Designing a minibinder against a cyanobacterial adenylate cyclase

The target is an adenylate cyclase from Cyanophyceae, possibly a single domain: MNEMPKYTLLEIERRWLVDLSALDLAPLPYREIEDLYISDSRLRLRRIAGPREVVFKLGKKYGKCTPLGEPITNIYLTESEYSQFADLAGHRARKRRYTLCGGSLDIYLEPQNELAIFEAEFSDERAARGFVPPFFATREITNDAAFSGATIAARIARA

The starting design is a 77-residue minibinder: EEEEEEEEDQRPYVQNVDALIEIFLEIVRSIKKRAKKLAPGGNKKKVRKYARKKIKRILKLFLEIIKEYLEQEEEEQ

Folding the sequences together gives this model.
């Protein structure tokens, strides 16, 4: 209460690098994600396109308050509203998201991307600590800032 | 075989007015900060005018979003 707005949600998440050589993703459905990390802000504009729906949101990450938990908030947009934010300055990234093994496997689509990241979200820290990652999850990067989405998008822009 | 009817929802998720205000203000700060970086010694008047125009457009957008939310809230009461 004292430090964060009451409308924030606590995102409890663990993340890993992935060995794609162990996986056959060809038969699996996926969602396409386009991100814009707005310049000089903690804001992310996201378009998520799945088989049946497209979702548009504008979110803020407030910074981790524990090793596993980060307060976040999102506002949700119509397509027309999304289009009006899409010209703001920032760094961009595109990825495919597969839902499997209790989480999301993200494959970045830019030319330098042999980068794949598995993420899992949890209702509380006990569930997070008890989670056994799938066999293709090689190195945990939960607290490695080099692999934050914003940092990845900034790297893509310099390539 | 009968398919379940999809629920129609004007906006897929519930909005929070305070969150809208916070995010709007952060966008404004982002635009102002970028404008300062682009005009350290250049044509400051044109860059500031462009930034104010962009902020005005974003403000109008957020006001329409907030107005829609408040109208929906009034109808439910």
């Amino acid at each position: 209460m004292n430090e964060m707005p009451k409308y924030t949600l606590l995102e409890i998440e663990r993340r890993w690098l992935v060995d794609l050589s162990a996986l056959d993703l060809a038969p699996l459905p996926y969602r396409e994600i386009e991100d814009l990390y707005i310049s000089d802000s903690r804001l992310r504009l996201r378009r998520i396109a799945g088989p049946r729906e497209v979702v548009f949101k504008l979110g803020k990450k407030y910074g981790k308050c524990t090793p596993l938990g980060e307060p976040i908030t999102n506002i949700y947009l119509t397509e027309s509203e999304y289009s009006q934010f899409a010209d703001l300055a920032g760094h961009r990234a595109r990825k495919r998201r597969y839902t499997l093994c209790g989480g999301s496997l993200d494959i970045y689509l830019e030319p330098q991307n042999e980068l794949a990241i598995f993420e899992a979200e949890f209702s509380d820290e006990r569930a997070a600590r008890g989670f056994v990652p799938p066999f293709f999850a090689t190195r945990e990067i939960t607290n490695d800032a080099a692999f934050s989405g914003a940092t990845i998008a900034a790297r893509i822009a310099r390539a | 075989e009968e398919e379940e009817e999809e629920e129609e929802d004007q906006r897929p998720y519930v909005q929070n007015v305070d969150a809208l205000i916070e995010i709007f203000l952060e966008i404004v700060r982002s635009i102002k900060k970028r404008a300062k970086k682009l005009a350290p010694g250049g044509n400051k008047k044109k860059v500031r005018k462009y930034a104010r125009k962009k902020i005005k457009r974003i403000l109008k957008l957020f006001l329409e979003i907030i107005k829609e939310y408040l109208e929906q809230e009034e109808e439910e009461q």

Nothing here is measured in a lab: structures and outcomes alike are computed predictions.

The binder rests two helices on the target. Its L20, I23, I27, I31, I58 and F62 cover a hydrophobic patch formed by target L43, L58, I75, F85 and L88. Alongside, binder E22 and E26 pair with target K60, while the loop before helix 1 reaches target Y7, Y76 and E81. Each design is built on, and compared with, the best so far, called the parent.

1. Once N16F+E22R+E26R is introduced, the predicted interaction weakens greatly. No reliable pose emerges. Loop residue N16 lay against target Y7, and the two helix 1 glutamates formed salt bridges with target K60. Arginines facing that lysine plausibly turn attraction into repulsion.

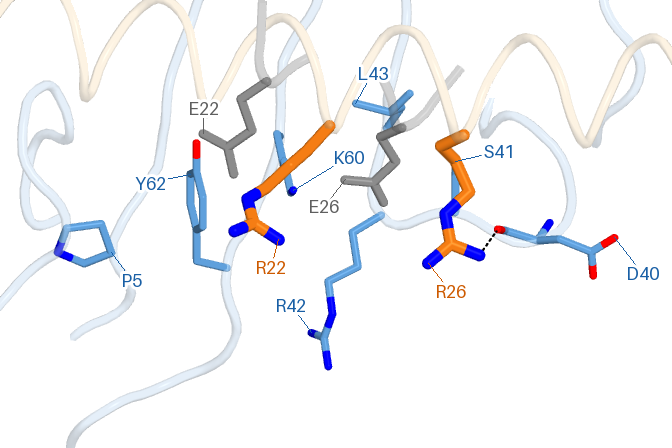
E26R and E22R near target R42, K60 and Y62, with old side chains gray, new ones orange and target residues blue. Throughout, dashed lines are the polar contacts of just the one model drawn; the description keeps to bonds found in a majority of the models.

2. Binding-wise, the R11D+E22K+I23M+K37R variant is predicted to be impaired. The pose shifts. Binder D11 loses the salt bridge to target E81, and K22 loses target Y7, Y62 and K60. M23 and R37 preserve their predecessors' contacts, so the two charge reversals are the likelier culprits.

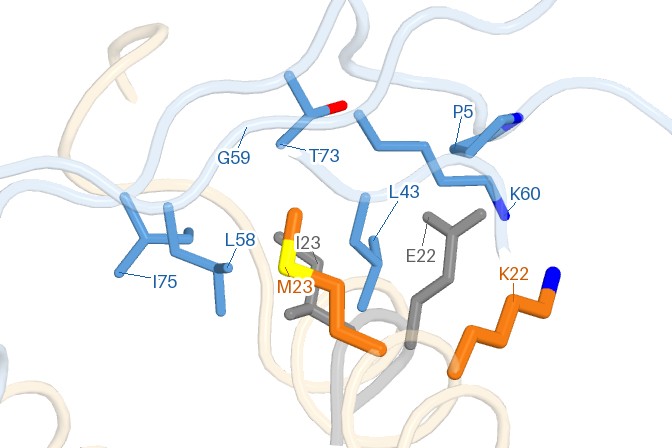
I23M and E22K near target L43, L58, K60 and I75.

3. In silico, Q15K+E26K+I31H should sharply lower affinity. The binder finds no dependable placement. Its Q15 hydrogen-bonded to the backbone of target Y76, and its I31 touched target L88. Polar histidine may suit that leucine poorly, and position 26 again presents a positive charge where target K60 had an acidic partner.

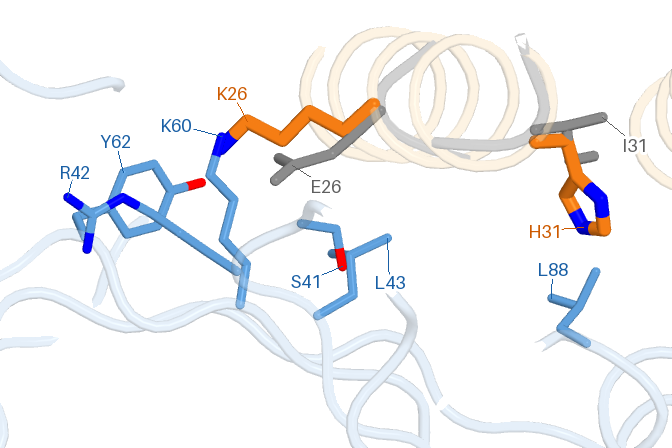
E26K and I31H, laid onto the parent's pose, near target K60 and L88.

4. Against the target, the L20V+E26M+R34T variant is predicted to perform far worse than the parent. Its pose is uncertain. Shorter side chains replace binder L20 and R34, which touched target I75 and A89. Methionine at 26 avoids repulsion but cannot reproduce the salt bridge to target K60 or readily hydrogen-bond to the backbone of target R42.

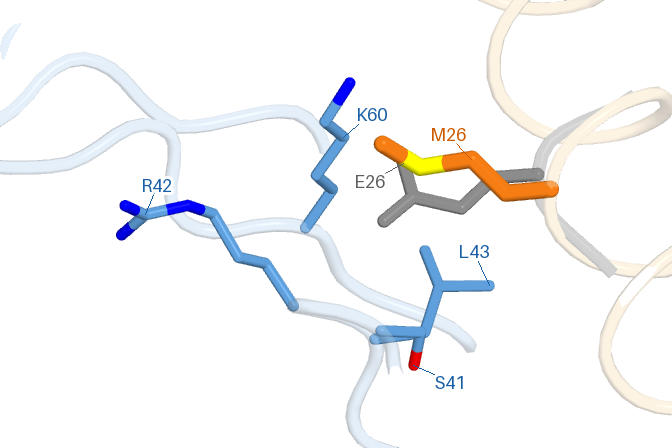
E26M near target S41, R42, L43 and K60.

5. Against the parent, R11L+S30N+L61Y is predicted to make a much poorer binder. Again no convincing pose appears. Leucine cannot keep binder R11's salt bridge to target E81. The larger replacements may crowd snug sites: S30 hydrogen-bonded to the backbone of target S39, and L61, on helix 2, nestled against target E81, Q84 and F85.

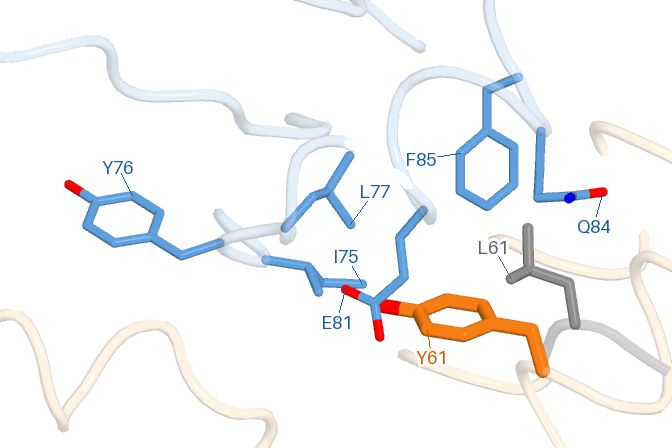
L61Y near target E81, Q84 and F85.

6. Q15K+K37R+R48Y yields a tighter predicted binder. Binder R37 keeps the salt bridge to target D40, K15 gives up the hydrogen bond to target Y76, and position 48 has no lasting contact before or after. The pose shifts, and binder V14 gains a backbone hydrogen bond with target N74. The replaced residues' own contacts do not explain the gain. This design becomes the parent.

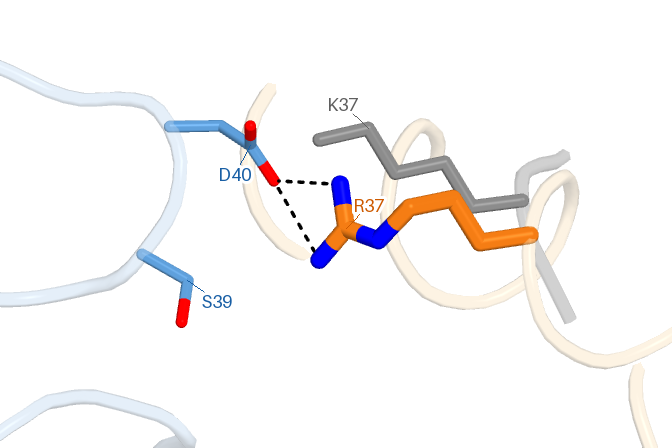
K37R near target S39 and D40.

7. With D9Y+E22Y+R34W+R37Y introduced, the modelled interaction weakens greatly. The tyrosines at binder positions 9, 22 and 37 forfeit salt bridges to target R31, K60 and D40, respectively, and find no stable substitutes. In the shifted pose, W34 adds contacts with target S39 and D40, but these apparently cannot compensate.

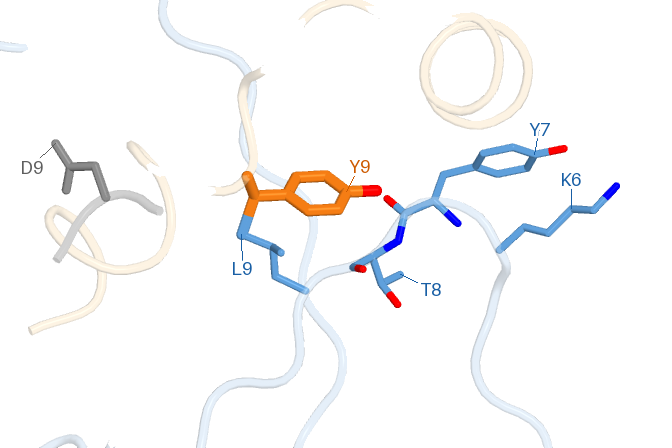
D9Y, with the parent laid onto the new pose, near target Y7, T8 and L9.

8. Predicted binding of the E5Y+L20R+E22L variant is impaired. Binder R20 still touches target I75 and adds a salt bridge to target E81, while position 5 loses only a glancing contact. However, L22 retains just its packing on target Y7, and binder E26 loses contacts as the pose shifts. The lost polar bonds probably outweigh the new ones.

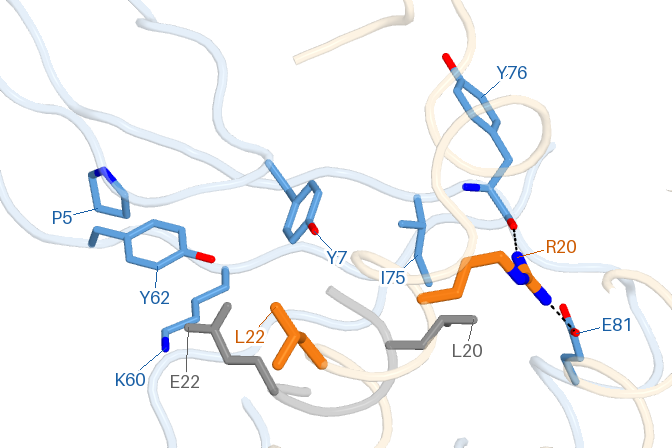
E22L and L20R near target Y7, K60, I75 and E81.

9. In silico, D18E+E26R+K33R should lower affinity. The binder adopts a different pose, in which its positions 18 and 33 leave target Y7 and D40. R26 hydrogen-bonds to target Q84, away from the pocket the glutamate filled. That move fits the idea that target K60 repels a positive neighbor.

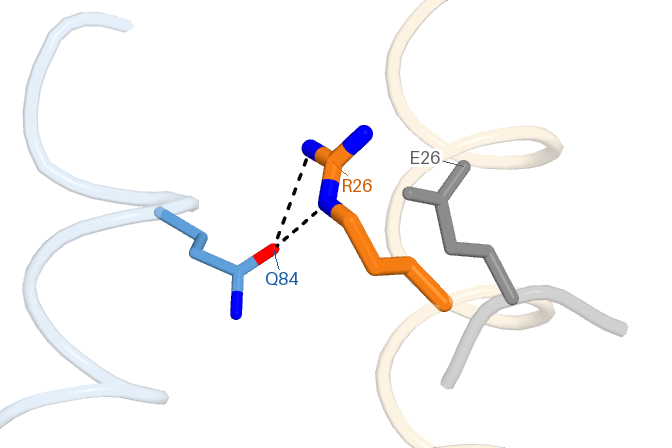
E26R, with the parent laid onto the new pose, near target Q84.

10. The D9S+E26A+R57K variant is predicted to perform far worse than the parent. Binder A26 touches only target L43, losing the salt bridge and hydrogen bond. S9 and K57 drop salt bridges to target R31 and D87, although binder K54 picks up the latter as the pose shifts. Simply removing the glutamate at 26 may be costly, even without reversing its charge.

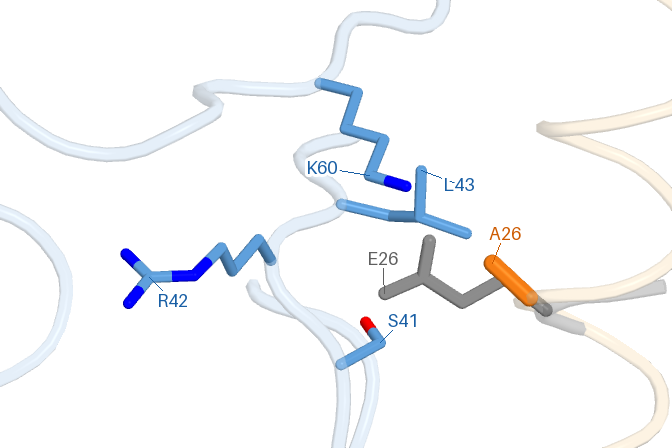
E26A near target S41, R42, L43 and K60.

11. D9R+A19M+R37K is predicted to leave binding about unchanged, and the parent stays. On helix 1, M19 keeps target Y7 and also reaches target T73, while K37 still pairs with target D40. The pose shifts, and binder positions 9 and 14 lose their bonds to target R31 and N74, suggesting that neither bond is essential.

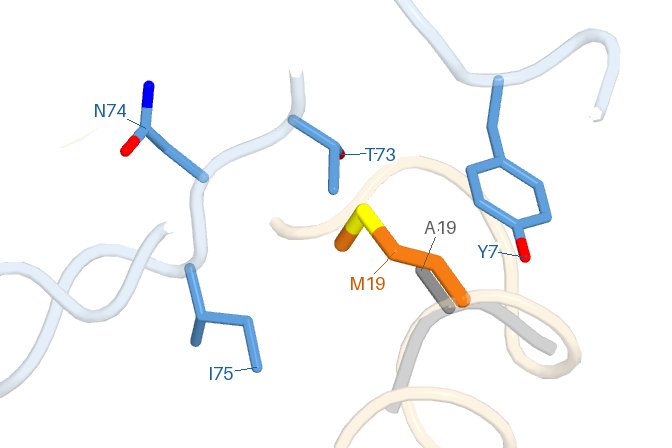
A19M near target Y7 and T73.

12. E5Q+E22D+K33E+I58L yields a predicted binder roughly equivalent to the parent, which is retained. Though shorter, binder D22 keeps the hydrogen bonds to target Y7 and Y62 and the salt bridge to target K60, so the carboxylate seems to be what matters. Binder L58 still covers target F85, E33 still touches target D40, and Q5 makes no lasting contact.

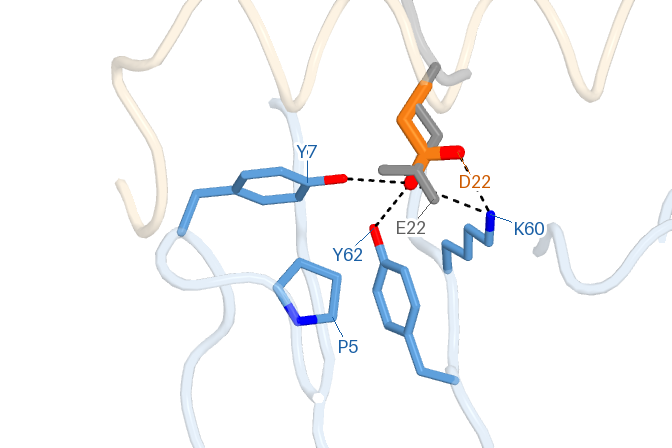
E22D near target Y7, K60 and Y62.

13. Once E7D+D18A+S30Y+R37K is introduced, the predicted interaction weakens greatly. Binder Y30 trades serine's hydrogen bond for broad contact with target I38, S39, L88 and A89, but binder I23, I27 and I31 lose hydrophobic contacts. The ring may prop helix 1 off the patch. Binder A18 only grazes target Y7, D7 stays clear, and K37 keeps its salt bridge.

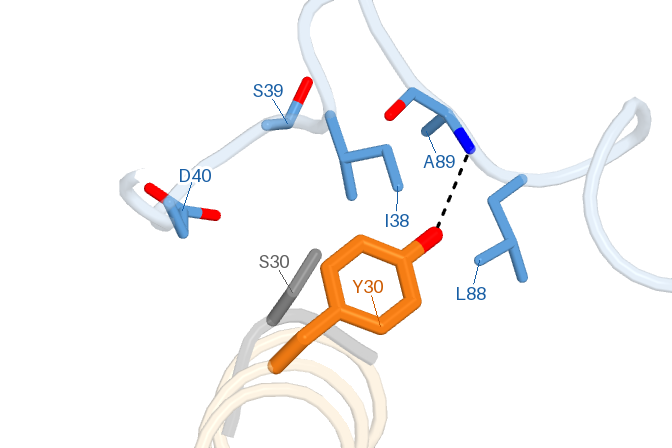
S30Y near target I38, S39, L88 and A89.

14. Binding-wise, the P12F+Y13E+I27V+R57K variant is predicted to be improved. Binder F12 packs against target I75, where proline touched target L9 and N74. E13 keeps tyrosine's packing and adds hydrogen bonds to target N74 and Y76. In the shifted pose, binder R11 pairs backbones with target Y76 and bridges to target E81. V27 and K57 both lose contacts, so the gain probably comes from the loop lying along the target's strand. This design becomes the parent.

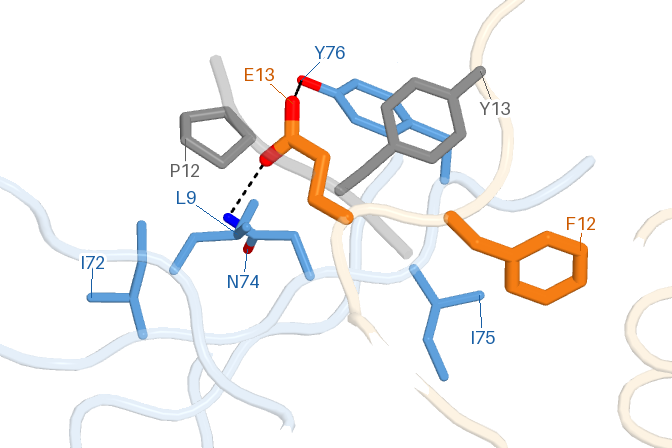
Y13E and P12F near target L9, N74, I75 and Y76.

15. In silico, R37H+I58H+F62I should sharply lower affinity. Binder H37 loses the salt bridge to target D40, and I62 no longer reaches target F85. H58 gains hydrogen bonds to target Q84 and D87, but places a polar ring against target F85 and L88, where a hydrophobic side chain probably fits better.

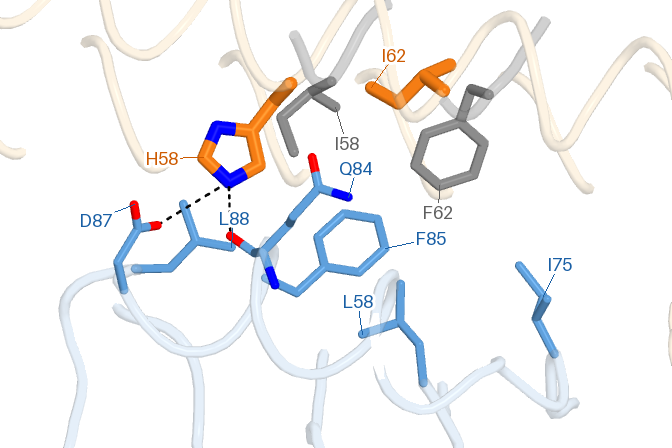
I58H and F62I near target Q84, F85, D87 and L88.

16. The E13N+K15Q+D18G+G41K variant is predicted to perform worse than the parent. Binder N13 keeps its backbone pairing with target N74 but loses glutamate's other hydrogen bonds. G18 only brushes target Y7 and may loosen the start of helix 1. Q15 preserves lysine's contacts with target Y7 and L9, and position 41 stays off the interface, making 13 and 18 the likelier causes.

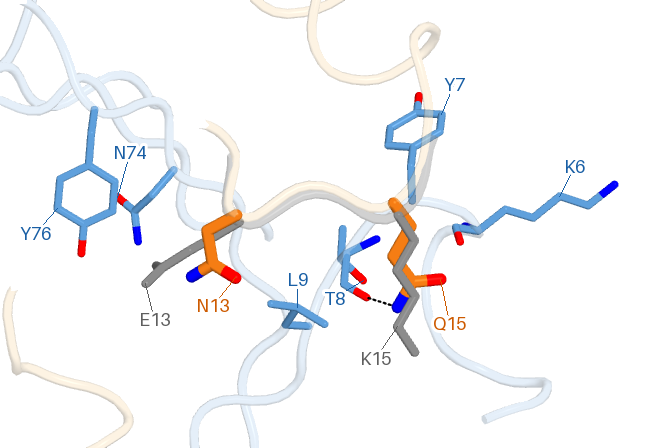
E13N and K15Q near target Y7, L9, N74 and Y76.

17. Against the parent, E13N+V14H+Y50N is predicted to make a poorer binder. Binder position 13 loses all its contacts, 14 leaves target T73, and 50, on helix 2, loses its hydrogen bond to target D87. As the pose shifts, binder R11 and K15 also lose their backbone pairing, suggesting that the loop's contacts depend on one another.

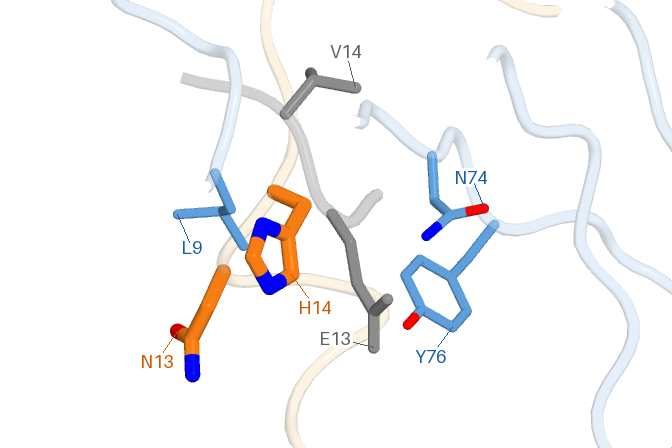
E13N and V14H, with the parent laid onto the new pose, near target L9, N74 and Y76.

The best overall is design 14, which carries P12F+Y13E+Q15K+I27V+K37R+R48Y+R57K. It has a confidently modelled interface and is predicted to bind far better than the start: EEEEEEEEDQRFEVKNVDALIEIFLEVVRSIKKRAKRLAPGGNKKKVYKYARKKIKKILKLFLEIIKEYLEQEEEEQ

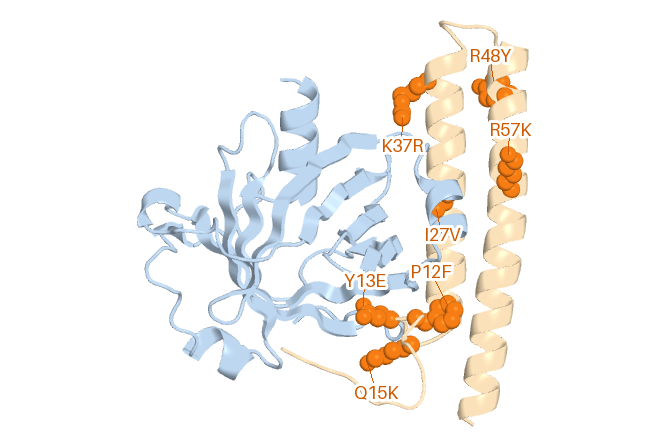
The final complex, with the target pale blue, the binder pale orange and side chains that differ from the start as orange spheres.

Because replacements always came in groups, what this target wants at any one position remains an inference. The predictions favor acids at binder positions 22 and 26, facing target K60. Glutamate or aspartate serves at 22, while every design replacing E26 fares worse. They also favor hydrophobic side chains at 20, 23, 27, 31, 58, 61 and 62, over the patch around target I75 and F85. A small serine suits 30, and lysine or arginine at 37 pairs with target D40. In the binder's loop, the favored combination is R11, F12 and E13 along target N74 to Y76, with K15 beside target Y7.

The predictions argue against positive or neutral residues at 22 and 26, larger side chains at 30, histidine in the hydrophobic patch, and asparagine in place of E13. Extra contacts from a bulky replacement are not favored when they come at the expense of these anchors.